Redesigning a minibinder for a Sphingomonadales chemotaxis protein

The target is a chemotaxis protein from Sphingomonadales.

Target sequence: MSAPAISVASPELGEALAGELERASRLLGELAFELGSDETTLRRHLTGLQSIDHVTQIMLNIATVLRAGEGTDQLAGVTLEDVAGRLRASLN

Starting minibinder: MSEKLKKETKEMLKNPKKYSSKEFVEKIKEINPDISPEIIKILKQMSPLNLALALQQIKFYYKDGKPSEALEKFIEKYKKVNR

Computed backbone of the complex, before any changes:
Amino acid sequence: MSAPAISVASPELGEALAGELERASRLLGELAFELGSDETTLRRHLTGLQSIDHVTQIMLNIATVLRAGEGTDQLAGVTLEDVAGRLRASLN
Amino acid sequence: MSEKLKKETKEMLKNPKKYSSKEFVEKIKEINPDISPEIIKILKQMSPLNLALALQQIKFYYKDGKPSEALEKFIEKYKKVNR
Repeated sequence: MSAPAISVASPELGEALAGELERASRLLGELAFELGSDETTLRRHLTGLQSIDHVTQIMLNIATVLRAGEGTDQLAGVTLEDVAGRLRASLN
Repeated sequence: MSEKLKKETKEMLKNPKKYSSKEFVEKIKEINPDISPEIIKILKQMSPLNLALALQQIKFYYKDGKPSEALEKFIEKYKKVNR
């Protein structure tokens, strides 16, 4: 029996979804940096800005998974350990 | 912080996409020369956005003479978010 794998309906859809996640990640990152350029906002909301960054990294990790082909370790490019752990658990 | 260092920091924060993560880490080390090897290791694992935010916080706290405290506070909160 082959190991469980994450699959989308087609490689073309997987690439398109990955692209949308990357675009969303860039938009959020640009917003977080712009907000962090304001001293009051940075001093009051540092943890929130760091959380936005964490979300952008989650989006990029998911995009990497969507582009990984069958027959590979689809989670090899996931850099966030908690994301990797949650994804592996969902495949069981 | 010297006037040259202030100018370089402002340039990097105005055009952050122009600079690599390594360049941000080196600038943070230049501003905080007593930084521990443990903190350097953490900085090297950060995203470009987090490194830019760290440098921005250091810039704002520099006028208060507190760049090392700003970095330590940043790292403490970063660890909680990225646990």

Every structure and binding outcome here comes from prediction, not measurement.

What happens when the starting binder, our first template, gets histidine in place of Lys17, arginine in place of Leu53, asparagine in place of Gln56 and leucine in place of Phe74? In order, the originals meet the target at Glu30, at Leu49, at Ser37 and Leu42, and at Leu46 and Gln50. Computed binding goes down sharply. The mutant has no reliable placement, perhaps because a charge now sits at a hydrophobic contact.

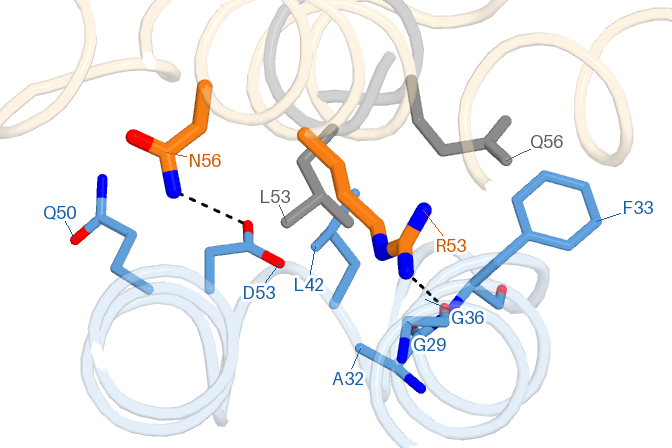
Arginine in place of Leu53 and asparagine in place of Gln56 (old side chains gray, new orange), with target Phe33, Leu42 and Asp53 in blue. The close-ups each come from a single predicted structure, whose polar contacts are dashed; some don't hold up in repeat predictions, and the text doesn't count them.

What about leucine in place of Gln56, arginine in place of Phe60 and threonine in place of Asn82? Gln56 hydrogen bonds to target Ser37, Asn82 to target His54, and Phe60 lies across target Ser37, Asp38, Glu39 and Leu42. Predicted binding is much weaker. Arg60 keeps part of the ring's footprint, but both original hydrogen bonds go, as do neighboring salt bridges to target Glu39 and Arg43. These losses probably add up.

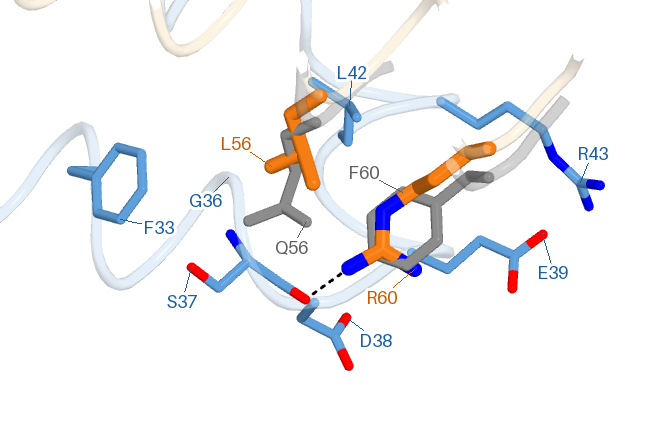
Arginine in place of Phe60 and leucine in place of Gln56, with target Ser37, Glu39 and Leu42.

How does the template take isoleucine in place of Gln57, histidine in place of both Tyr61 and Lys77, and arginine in place of Val81? Gln57 only grazes the target, while Tyr61 rests on target Arg43, Lys77 on target Leu46, and Val81 on target Gln50 and His54. Computed binding goes down. His77 gains hydrogen bonds to target Thr47 and Gln50, but lost packing on target Arg43 and a lost salt bridge to target Glu39 may outweigh them.

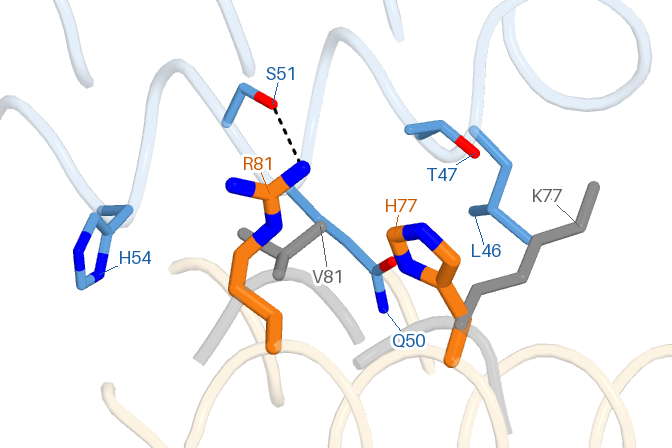
Arginine in place of Val81 and histidine in place of Lys77, with target Thr47, Gln50 and His54.

What comes of isoleucine in place of Gln57, histidine in place of Phe60, tryptophan in place of Tyr61 and leucine in place of Phe74? The originals line the target around its Leu42, Arg43 and Leu46. Predicted binding is far weaker, with no dependable pose. The smaller, more polar ring at position 60 is one possible cause.

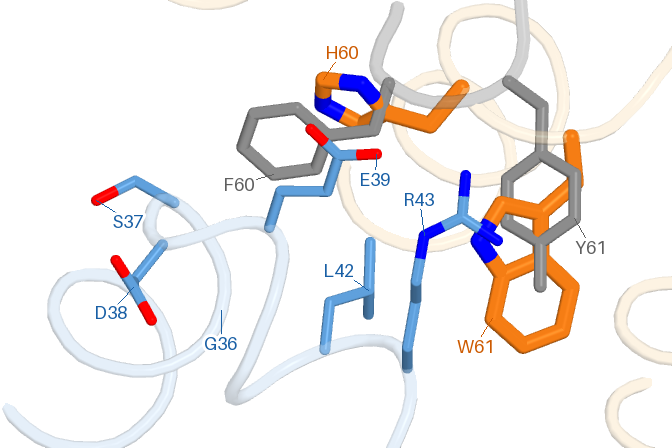
Histidine in place of Phe60 and tryptophan in place of Tyr61, with target Glu39, Leu42 and Arg43.

And methionine in place of Phe60, phenylalanine in place of Tyr61 and histidine in place of Tyr78? Phe60 and Tyr61 cover target Leu42 and Arg43, while Tyr78 just brushes target Gln50. Computed binding drops steeply and the placement is uncertain. Flexible methionine may be a poor substitute for a flat ring, even though both are hydrophobic.

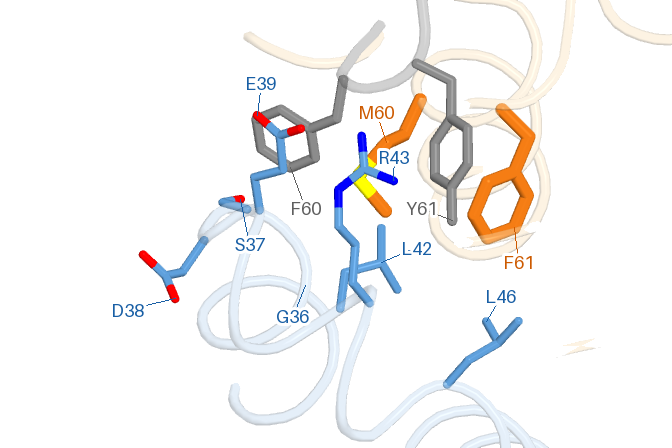
Methionine in place of Phe60 and phenylalanine in place of Tyr61, with target Leu42, Arg43 and Leu46.

What follows from phenylalanine in place of Gln56, tyrosine in place of Gln57 and tryptophan in place of Phe60? These binder residues surround target Leu42, with Gln56 also bonding to target Ser37. Predicted binding is about the same, so the template stays. Phe56 reaches target Phe33 and Tyr57 covers target Leu42 and Leu46, but Trp60 rests only on target Glu39, and salt bridges to target Glu30 and Glu39 disappear. Gains and losses may cancel.

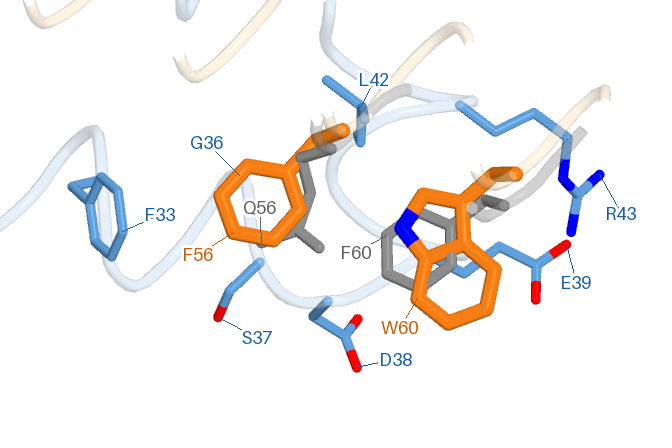
Tryptophan in place of Phe60 and phenylalanine in place of Gln56, with target Phe33, Glu39 and Leu42.

How does a mutant fare with leucine in place of Lys6, lysine in place of Ser68 and leucine in place of Phe74? Only Phe74 has steady contacts, against target Leu46 and Gln50. Computed binding goes up, and this mutant becomes the template. Leu74 keeps the packing on target Leu46 and a backbone hydrogen bond to target Gln50. No new contact explains the gain, which could come from any of the replacements.

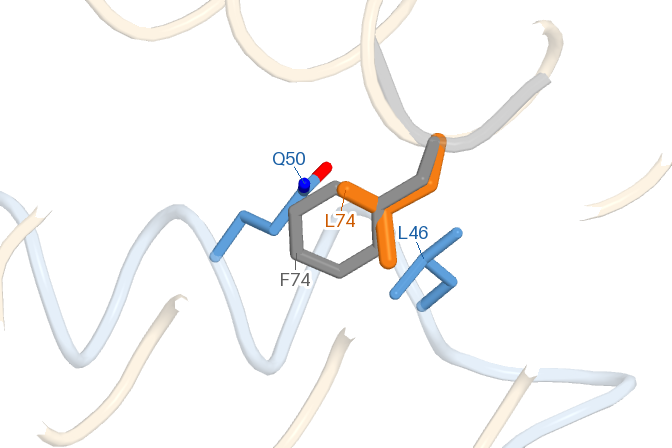
Leucine in place of Phe74, with target Leu46 and Gln50.

What of lysine in place of Pro16, phenylalanine in place of Asp64 and serine in place of Asn82? Pro16, in a loop, touches target Phe33, Asp64 forms a salt bridge with target Arg43, and Asn82 bonds to target His54. Predicted binding is much weaker, and no convincing complex emerges. Removing the negative partner of target Arg43 plausibly contributes.

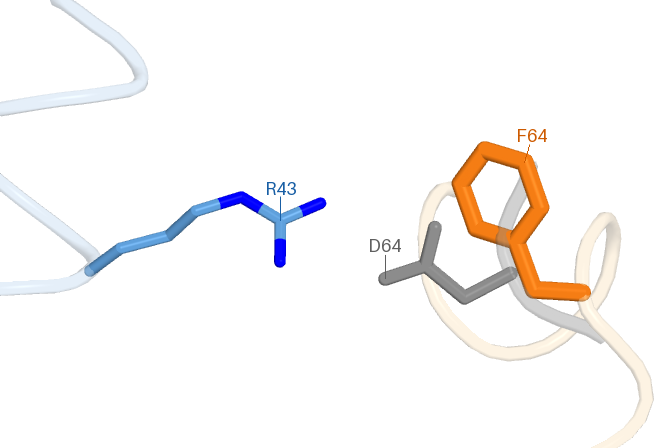
Phenylalanine in place of Asp64 beside target Arg43, with the mutant laid onto the template's pose.

What happens with phenylalanine in place of Leu13, proline in place of Tyr61 and glutamine in place of Leu74? Leu13 skims target Phe33, Tyr61 lies on target Arg43, and Leu74 on target Leu46. Computed binding goes far down, leaving no trustworthy contacts to inspect. Proline may distort the binder's fourth helix, and polar glutamine may suit the target leucine poorly.

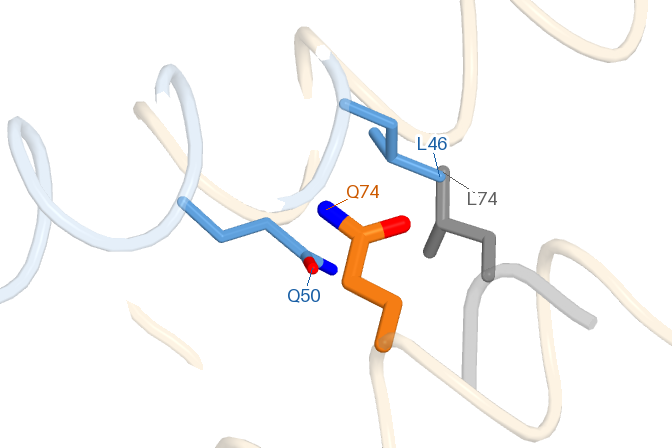
Glutamine in place of Leu74, with target Leu46 and Gln50.

How about aspartate in place of Asn50, phenylalanine in place of Leu53 and isoleucine in place of Leu74? Asn50 hydrogen bonds to target Asp53, and the leucines meet target Leu49 and Leu46, respectively. Predicted binding is far weaker and the pose unresolved. The new aspartate would face another negative charge, so repulsion is a reasonable suspect.

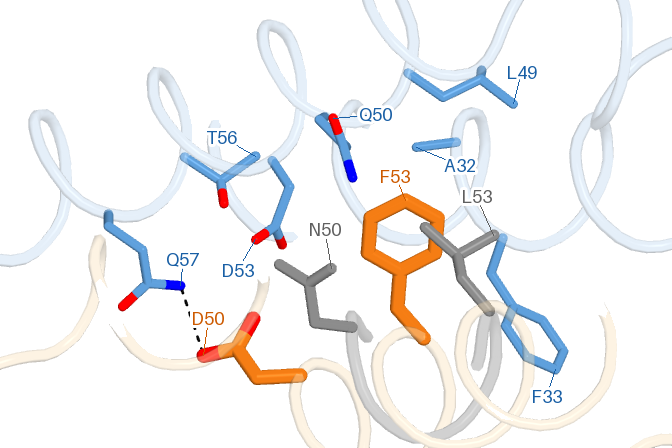
Phenylalanine in place of Leu53 and aspartate in place of Asn50, with target Leu49 and Asp53.

What is the effect of tyrosine in place of Leu13, arginine in place of Leu53 and asparagine in place of Asp64? The originals graze target Phe33, pack against target Leu49 and pair with target Arg43. Computed binding falls a long way. The binder docks differently, with Arg53 forming a salt bridge to target Asp53 and Asn64 ending up near target Gly77 and Thr79. The new charge pair apparently cannot make up for the original arrangement.

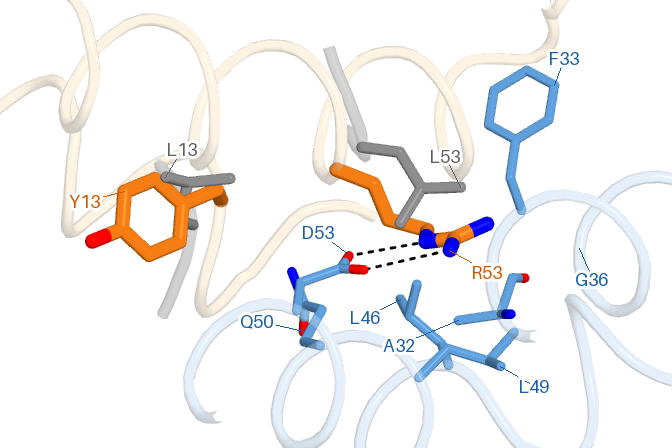
Arginine in place of Leu53 and tyrosine in place of Leu13, with target Leu49, Gln50 and Asp53 and the old binder laid onto the new pose.

What if the binder has lysine in place of Ser47, aspartate in place of Asn50, arginine in place of Ala52 and tryptophan in place of Tyr61? Ser47 and Asn50 hydrogen bond to target Asp53, Ala52 sits against target Phe33, and Tyr61 against target Arg43. Predicted binding is much weaker, without a settled pose. Arginine may crowd the space alanine fits, and aspartate may again repel target Asp53.

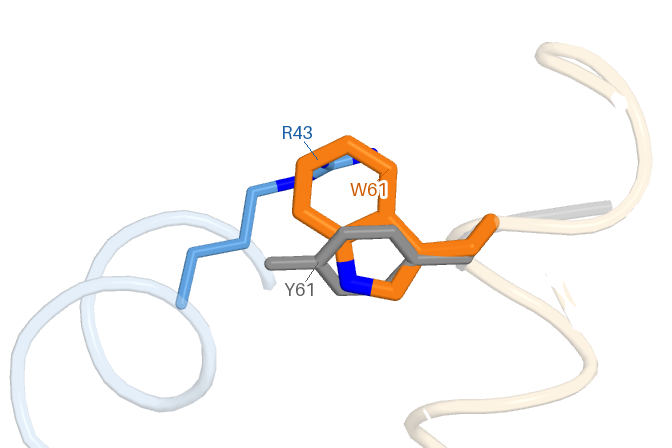
Tryptophan in place of Tyr61 beside target Arg43, with the mutant laid onto the template's pose.

Where do asparagine in place of Gln56, valine in place of Gln57, phenylalanine in place of Tyr78 and threonine in place of Val81 lead? Gln56 bonds to target Ser37, Val81 touches target Gln50 and His54, and the others hardly engage. Computed binding is essentially unchanged, and the template is kept. Asn56 bonds to the backbone of target Gly36 and Val57 packs against target Leu42 and Leu46, but binder Asn50 loses its bond to target Asp53. It looks like an even trade.

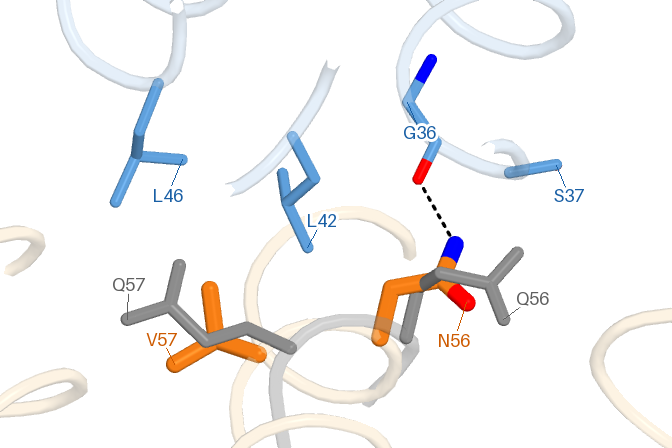
Asparagine in place of Gln56 and valine in place of Gln57, with target Gly36, Leu42 and Leu46.

What about threonine in place of Leu13, aspartate in place of Leu49 and tyrosine in place of Phe60? Leu13 is peripheral, but binder Leu49 nestles among target Gly29, Ala32, Phe33 and Asp53, and Phe60 covers target Leu42 and its surroundings. Computed binding goes down heavily, with no clear docking. A negative charge probably fits badly in a largely nonpolar site edged by aspartate.

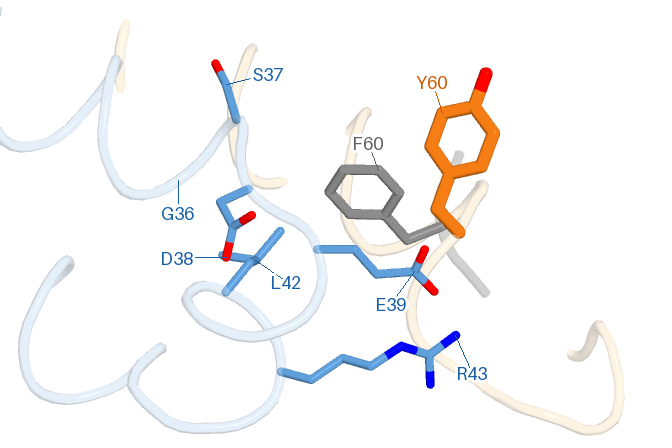
Tyrosine in place of Phe60 near target Ser37, Glu39 and Leu42, with the mutant laid onto the template's pose.

What results from glycine in place of Asn50, phenylalanine in place of Gln56, tyrosine in place of Gln57 and tryptophan in place of Tyr78? Asn50 and Gln56 hydrogen bond to target Asp53 and Ser37, respectively, while the others make only glancing contact. Predicted binding is stronger, and this mutant becomes the template. Phe56 spreads over target Phe33, Gly36, Ser37 and Leu42, and Tyr57 over target Leu42 and Leu46, whereas Gly50 and Trp78 scarcely touch. The same aromatic pair brings no net gain alongside Trp60, so its packing may pay off when Phe60 remains, though no mutant isolates this.

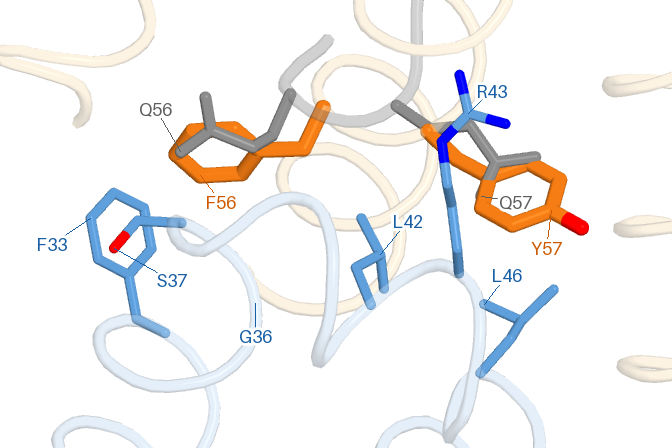
Phenylalanine in place of Gln56 and tyrosine in place of Gln57, with target Phe33, Leu42 and Leu46.

How does this template respond to isoleucine in place of both Leu13 and Leu49, threonine in place of Ala52 and leucine in place of Phe60? The first three border target Phe33, and Phe60 spans target Ser37, Asp38, Glu39 and Leu42. Computed binding goes down steeply. Ile49 misses target Ala32 and Asp53, Leu60 misses target Ser37 and Asp38, and binder Phe56 leaves target Phe33. Shape seems to matter beyond hydrophobicity alone.

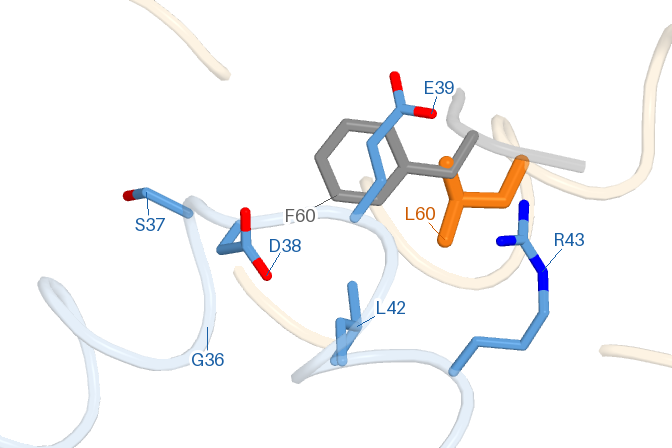
Leucine in place of Phe60, with target Ser37, Asp38, Glu39 and Leu42.

What happens with proline in place of Leu53, histidine in place of Phe56, valine in place of Phe60 and glutamine in place of Lys77? Between them, the originals cover target Phe33, Leu42, Leu46 and Leu49. Predicted binding is far weaker, and the binder cannot be placed reliably. Proline probably disturbs the fourth helix while the smaller side chains thin its hydrophobic face.

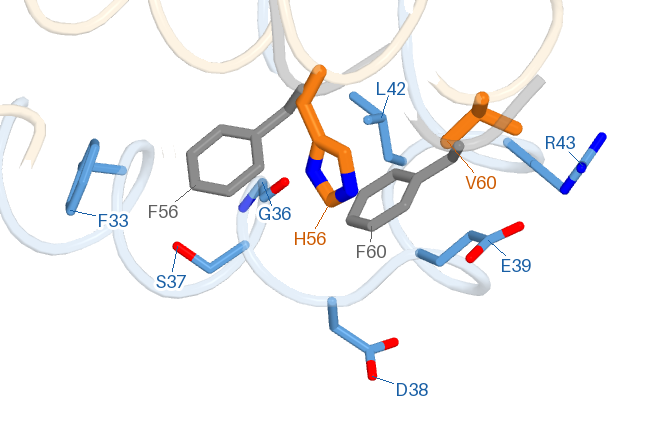
Histidine in place of Phe56 and valine in place of Phe60, with target Phe33, Ser37 and Leu42.

What comes of isoleucine in place of Leu49, glycine in place of Phe60, phenylalanine in place of Tyr61 and leucine in place of Asp64? Binder Leu49 sits against target Phe33, Phe60 against target Leu42, and the others engage target Arg43. Computed binding goes down sharply. Phe61 still meets target Arg43, but Ile49 retains only target Gly29, Gly60 offers almost nothing, and the salt bridges to target Glu39 and Arg43 vanish. Both ends of the fourth helix appear to loosen.

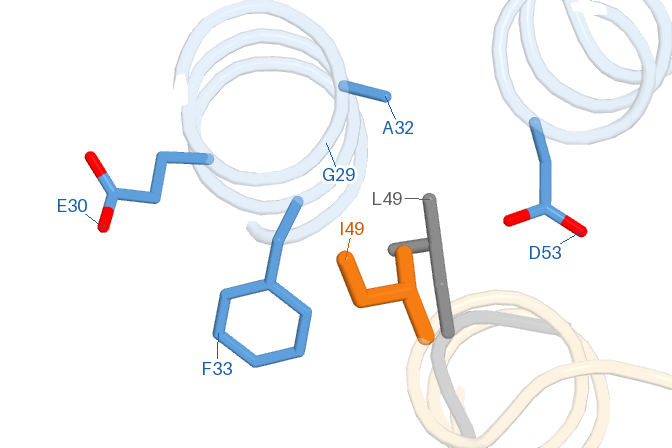
Isoleucine in place of binder Leu49, with target Gly29, Ala32, Phe33 and Asp53.

The best design overall carries Leu6, Lys68 and Leu74 from one accepted mutant and Gly50, Phe56, Tyr57 and Trp78 from the other. Its predicted binding is much stronger than the starting binder's, and its interface is modelled with confidence.

Final minibinder: MSEKLLKETKEMLKNPKKYSSKEFVEKIKEINPDISPEIIKILKQMSPLGLALALFYIKFYYKDGKPKEALEKLIEKWKKVNR

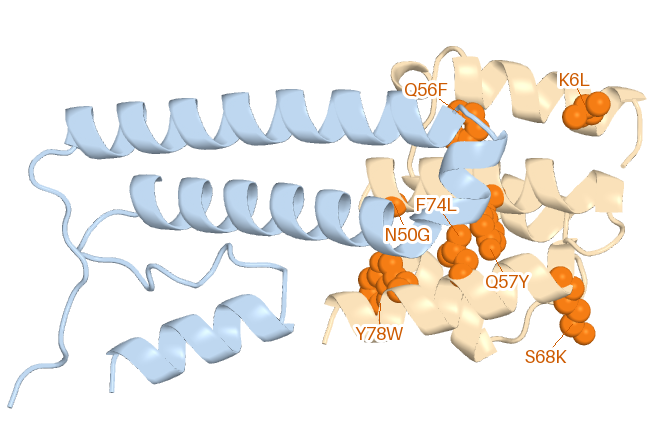
The final complex, with the target pale blue, the binder pale orange and side chains that differ from the start as orange spheres.

The predictions favor a binder whose fourth helix lays a closely fitted hydrophobic face over target Phe33, Leu42, Leu46 and Leu49. On the binder, that means leucines at 49 and 53, a small residue at 52, aromatic rings at 56 and 57, and phenylalanine at 60. Around this core, they favor keeping Ser47 bonded to target Asp53, Tyr61 against target Arg43, and Lys63 and Asp64 paired with target Glu39 and Arg43. The fifth helix adds Leu74 and Lys77 against target Leu46, and Val81 and Asn82 against target His54.

They disfavor charges at binder positions 49, 52 and 53, aspartate facing target Asp53, proline within the fourth helix, and loss of binder Asp64. Every mutant lacking Phe60 has much weaker predicted binding, except the one combining tryptophan there with rings at 56 and 57. Because replacements always come in groups, these preferences are inferred from patterns across mutants.